# Mutations in a minibinder against a bacterial histidine kinase

The target is a bacterial histidine kinase, or possibly one domain of it.

Target sequence: MEPPFPALSGADLDRLGAALLRSAADAIVYSGKDGRIGFWNEGAERLFGFTASEAVGQSLDLIIPERQRARHWEGYDAVMATGESRYGKGDTLSVPALHKDGRRISVEFTIVPVHDENGAMAGMAAVLRDVTARFEEMKALRRQLSGR

Starting binder sequence: GPVSREEAEEIIREVVREQSKNFPEVTDEDVENIVRELVEEAIAEGLTEDEAFDLAMGAIFLLLALRALKKR

The predicted pose of the binder on its target:
């Protein structure tokens, strides 16, 4: 009957979750079944340069280099079709992405499938961080070793 | 300058194989099919080594698609 700590409940837990999502250091982006952005936190604004008002409602193409878009949608659609919560869960994935000013960045991310109340896929969230410096170091080292 | 086919194969295979380690259900045949697709694109587009590396990082999307399809 008595919890070990007073657990947050209902609305208070929701407020905590919202605060963490909005203000987390990492970028957090949610997209629905149609691949349109439904949530874009402060971390995403810092990482990609787009404000939430610019990004929400847009296709994920907003941040995906043109060369990668077809493959991205193939993967996105396949994950959405399976409805499996374990796809990408815990896996760290890395890809090129685009900043609003057009420069190429590299992001490392995890995928969190989001389900509706009936257990069907509603969308996917991504937690992302900038790894551009790490990847540029890797490319430079590779050129040095292969060219020598 | 643009990669040769041999350079593209080396770069792209290395990256795709590294990424595929997180996808135990992906076969060597799957990897070679992905590598072939990306190499052809790198040659057709005249990509540099850095661009071929970035293209190969996008293989993750194909690996995710394969994982989904293999869950039949």

All structures here are predictions, and every binding outcome is inferred from them rather than measured.

## Round 1

Mutating the binder's Glu49 to Asn, in helix 3, is expected to help. The contacts offer little explanation: both side chains only graze target Arg142 and Arg143, Asn also brushes Ser146, and binder Asp54 loses its salt bridge to target Arg104. This variant becomes the reference, the best design so far and the parent of the next round.

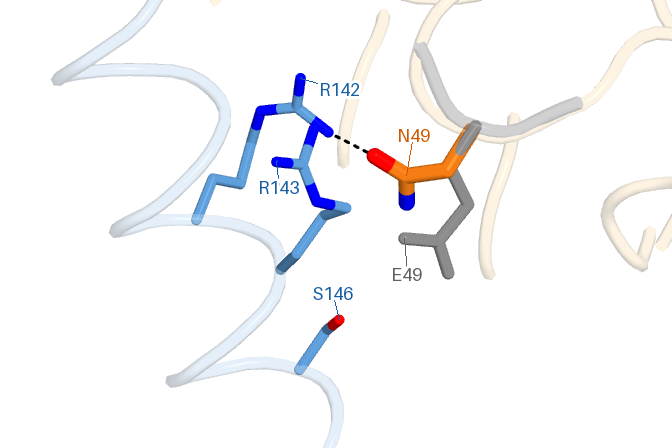
Glu49 to Asn near target Arg142, Arg143 and Ser146, with the old side chain gray, the new one orange and target residues blue. Only one of the repeated predictions is pictured each time, with dashes for its possible hydrogen bonds; some don't hold up in repeat predictions, and the text doesn't count them.

## Round 2

Phe23 to Leu, in a binder loop, and Glu37 to Gln, in helix 2, together give a predicted loss. Position 23 loses its light touch on target Leu93, while neutral Gln37 cannot keep glutamate's salt bridge to target Arg71. Either could be responsible, and neither is retained.

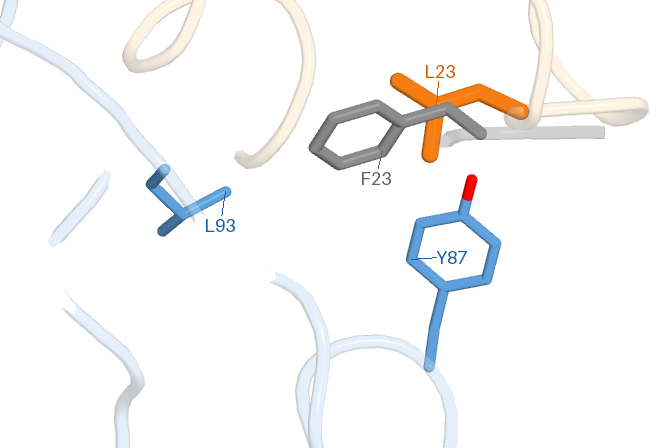
Phe23 to Leu, with target Tyr87 and Leu93.

## Round 3

With Ile11 to Glu in helix 1 and Leu47 to Met in a loop, the binder is predicted to bind worse. Glu11 turns a marginal contact with target Arg142 into a salt bridge, and Met47 rests against target Arg67 as leucine does. These contacts do not account for the decline. The reference is unchanged.

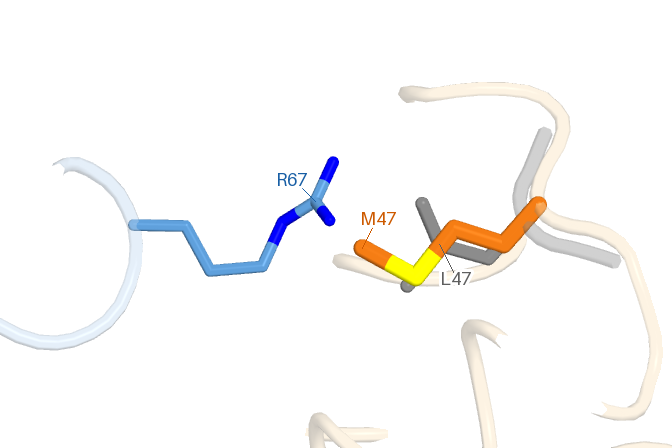
Leu47 to Met beside target Arg67.

## Round 4

Ile60 to Arg and Arg67 to Met, both in binder helix 3, are predicted to diminish binding sharply. Arg60 hydrogen-bonds to the backbone of target Thr92 and still meets Leu93, but loses isoleucine's contact with Val95. Met67 gives up both the salt bridge to target Asp91 and the packing against Tyr87. A charge beside a nonpolar patch and a broken ion pair are both plausible costs. The pair is discarded.

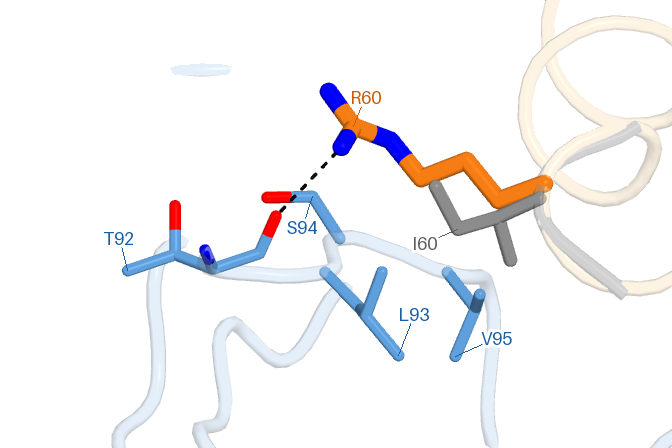
Ile60 to Arg, with target Thr92, Leu93, Ser94 and Val95.

## Round 5

A large predicted loss follows from Gly58 to Gln in helix 3. Glycine lies just within reach of target Gln68 and Arg71, whereas glutamine presses against both and hydrogen-bonds to Arg71. However, binder Leu47 and Leu55 come away from target Arg67, and binder Asp54 loses its hydrogen bond to the Gln68 backbone. The added bulk probably wedges the surfaces apart, and Gly58 stays.

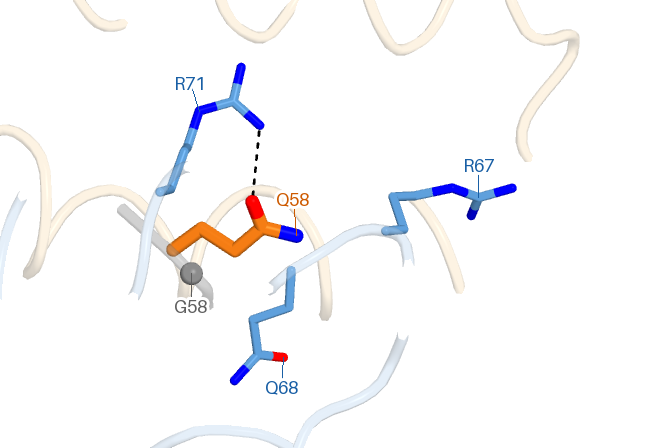
Gly58 to Gln near target Arg67, Gln68 and Arg71.

## Round 6

Asp54 to Gln, in helix 3, is predicted to destabilize the complex severely, and the variant cannot be placed reliably on the target. Aspartate sits against target Pro96, forms a salt bridge with Lys139 and hydrogen-bonds to the Gln68 backbone. This basic site likely needs a short, negatively charged side chain, and glutamine is longer and neutral. Asp54 is kept.

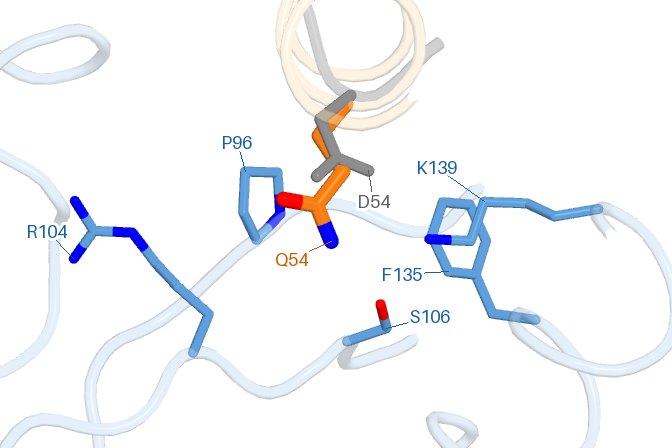
Asp54 to Gln, with target Pro96, Arg104, Phe135 and Lys139.

## Round 7

Combining Glu41 to Trp in helix 2 with Leu47 to Asn in the following loop is expected to hurt greatly. No dependable binding mode emerges. In the reference, Glu41 pairs with target Arg71 and Leu47 lies against target Arg67. Removing a complementary charge and a nonpolar contact could each contribute, and both mutations are dropped.

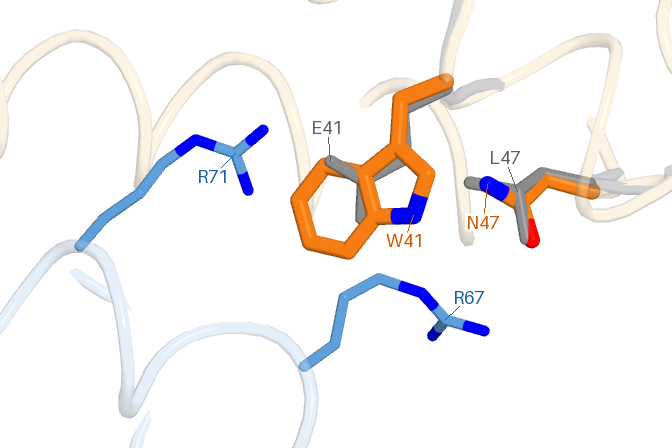
Glu41 to Trp and Leu47 to Asn near target Arg67 and Arg71, with the variant laid onto the earlier design's pose.

## Round 8

Phe53 to Trp, in helix 3, leaves predicted binding about the same. Both rings cover target Phe135, Lys139 and Arg142, and tryptophan also reaches Met138. The salt bridge to target Lys139 passes from binder Asp54 to Asp50. The site appears to accept a larger aromatic without rewarding it, so the reference keeps Phe53.

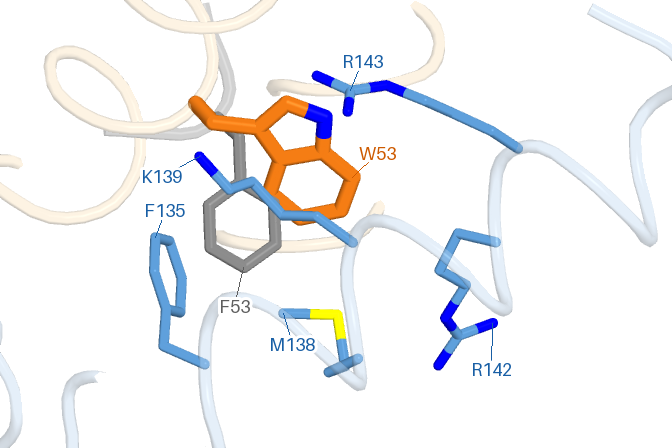
Phe53 to Trp against target Phe135, Met138, Lys139 and Arg142.

## Round 9

Leu55 to Glu, in helix 3, is predicted to diminish binding. Glutamate keeps leucine's packing against target Arg67 and adds salt bridges to Arg67 and Arg71, so the contacts alone do not explain the result. Those arginines already have acidic partners on the binder, and the extra charge may not repay the cost of partial burial. Leu55 remains.

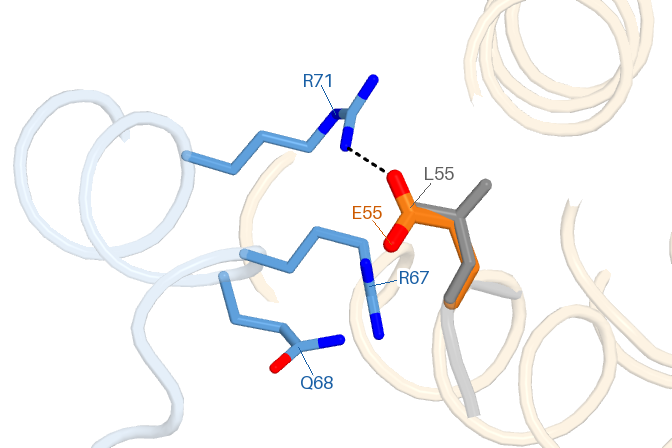
Leu55 to Glu, with target Arg67, Gln68 and Arg71.

## Round 10

The binder carrying Phe61 to Arg and Ala65 to Met, both in helix 3, is predicted to bind far worse. Its position on the target is uncertain. In the reference, Phe61 nestles among target Arg71, His72 and Val95, and Ala65 meets Glu74. Arginine may be repelled by Arg71, or methionine may be too large. Neither is carried forward.

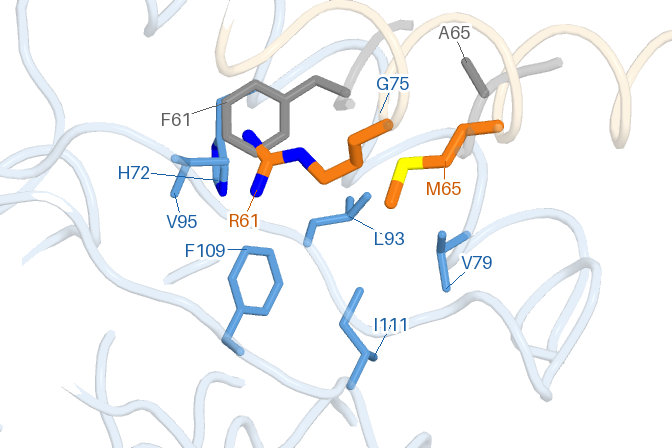
Phe61 to Arg and Ala65 to Met, with target His72, Gly75, Val79, Leu93 and Val95.

## Round 11

Leu38 to Ala in helix 2 and Phe61 to Tyr in helix 3 are together predicted to boost binding. Ala38 largely withdraws from target Arg71, and binder Glu37 loses its salt bridge there. Tyr61 preserves the ring's contacts with target Arg71, His72 and Val95, while binder Met57 and Leu62 gain packing against target Val95 and Glu74, respectively. Helix 3 may seat more closely, though neither mutation can be credited alone. Both enter the reference.

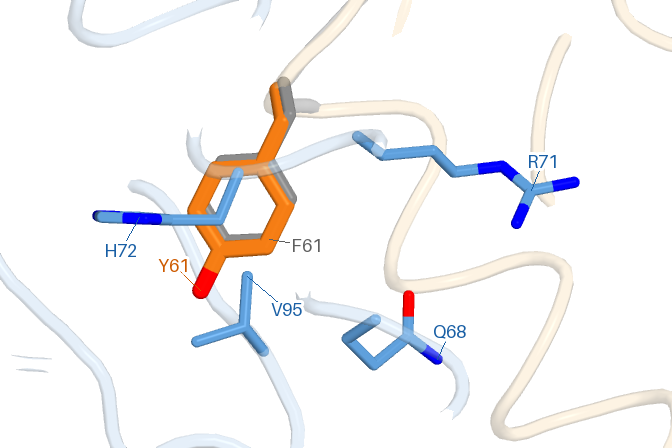
Phe61 to Tyr among target Gln68, Arg71, His72 and Val95.

## Round 12

Ala68 to Ser, late in helix 3, is expected to hurt substantially, leaving no trustworthy arrangement of the complex. Alanine fits against target Ala78, Val79 and Thr82. A hydroxyl may be poorly accommodated on that mostly nonpolar surface in this design, but there are no reliable new contacts to confirm this. The reference stands.

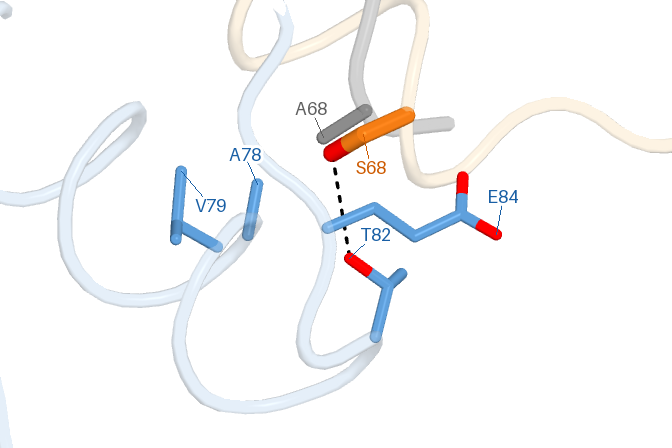
Ala68 to Ser near target Ala78, Val79, Thr82 and Glu84.

## Round 13

Arg17 to Glu, in helix 1, produces a large predicted loss, with no well-defined placement of the binder. Arg17 has no persistent contact with the target, so the interface gives no direct explanation. Reversing its charge might disturb the binder's already acidic helices. The mutation is not kept.

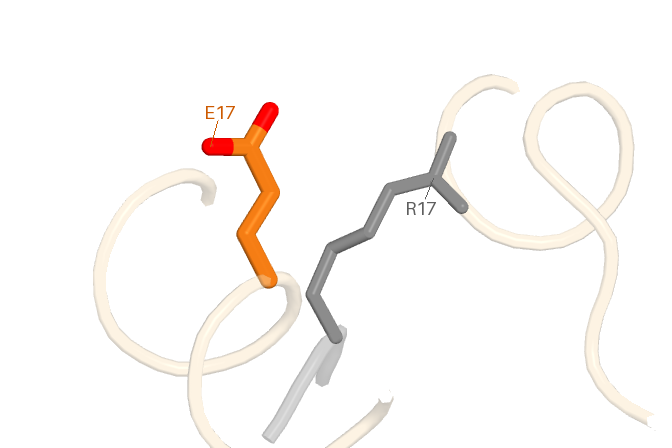
Arg17 to Glu, with no target residue close enough to be drawn.

## Round 14

Ile60 to Gly with Ala68 to Ser, both in helix 3, is predicted to stabilize the complex. Gly60 gives up isoleucine's packing against target Leu93 and Val95, only skimming Leu93, and Ser68 retains alanine's contacts with target Ala78, Val79 and Thr82. Binder Gln19 and Asn22 gain hydrogen bonds to the backbone of target Ser94 and Thr92, respectively, although binder Asp54 loses its bond to target Gln68.

Since Ser68 alone fares badly in round 12, Gly60 makes the difference in this background, perhaps by letting helix 1 approach the target's strand. Gly60 is not tested alone. The double mutant becomes the reference.

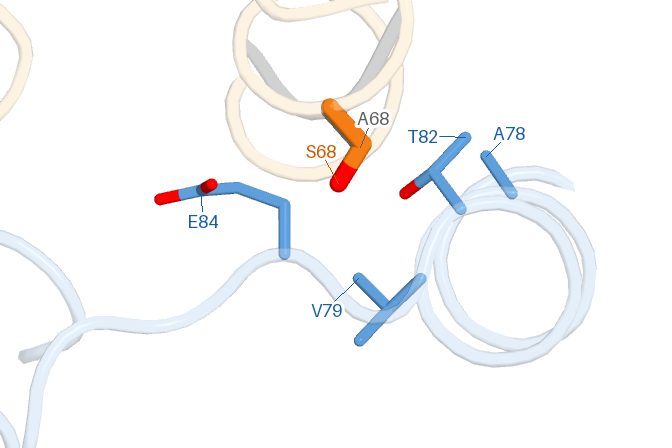
Ala68 to Ser, with target Ala78, Val79, Thr82 and Glu84.

## Round 15

A predicted loss results from Glu37 to Met in helix 2. Glutamate now only grazes target Arg71, and methionine makes no lasting target contact. A negative charge may be useful here even without a salt bridge, consistent with round 2. Glu37 is retained.

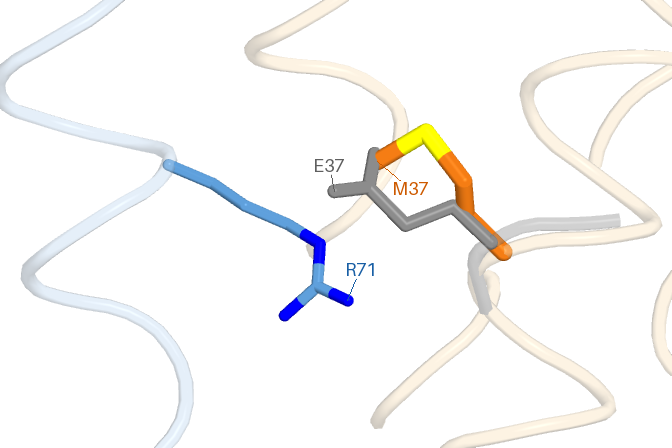
Glu37 to Met near target Arg71.

## Round 16

Tyr61 to Glu, in helix 3, is predicted to make binding much worse. Tyrosine fills the space among target Arg71, His72, Val95 and Phe109, whereas glutamate leaves these partners and lies against Leu93. The hydrogen bond from binder Asn22 to target Thr92 also disappears. Together with round 10, this suggests that the pocket suits an aromatic ring better than either charge. Tyr61 stays.

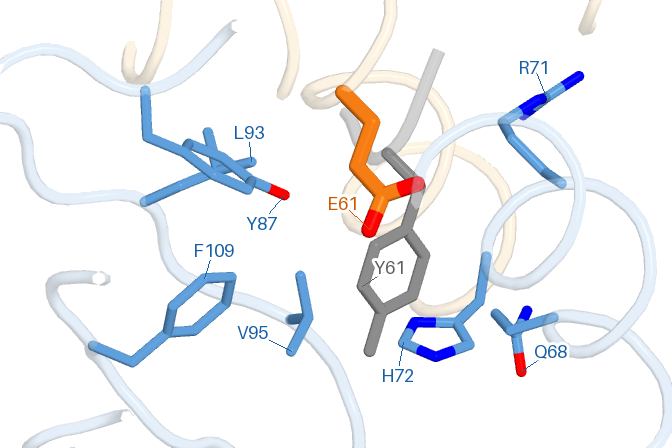
Tyr61 to Glu, with target Arg71, His72, Leu93, Val95 and Phe109.

## Final design and the target's preferences

The best design is that of round 14. It carries Leu38 to Ala, Glu49 to Asn, Ile60 to Gly, Phe61 to Tyr and Ala68 to Ser, and is predicted to bind far better than the start, with a confidently modelled interface.

Final binder sequence: GPVSREEAEEIIREVVREQSKNFPEVTDEDVENIVREAVEEAIAEGLTNDEAFDLAMGAGYLLLALRSLKKR

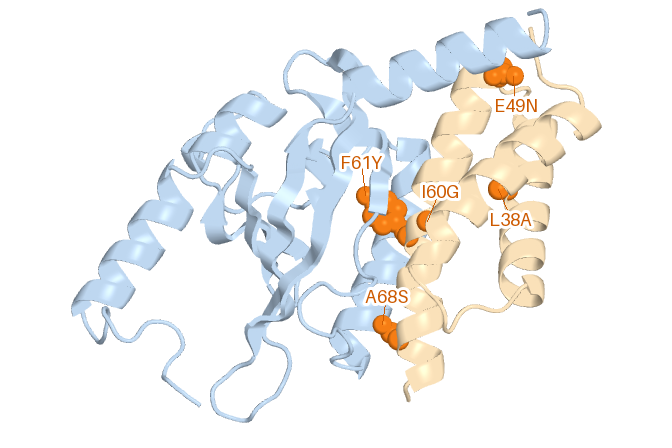
The final complex, with the target pale blue, the binder pale orange and side chains that differ from the start as orange spheres.

The predictions favor an interface carried by binder helix 3, with an aromatic ring at 61 in the target's His72, Val95 and Phe109 pocket and another at 53 against target Phe135 and Met138. They favor aspartate at 54, facing target Arg104 and Lys139, and glycine at 58. Gly60 with Ser68 is favored as a pair, accompanied by hydrogen bonds from helix 1 to the target backbone.

Around target Arg67 and Arg71, the preferred design keeps acidic side chains at binder positions 37, 41 and 45 and leucines at 47 and 55, while the binder's own Arg67 pairs with target Asp91. Of these, only 37 and 55 are tested singly.

The predictions disfavor bulk at 58, charge at 61, glutamine at 54, Ser68 while Ile60 remains, and charge reversal at 17. They also caution against adding salt bridges for their own sake, as at 55, since a new contact need not improve the modelled complex.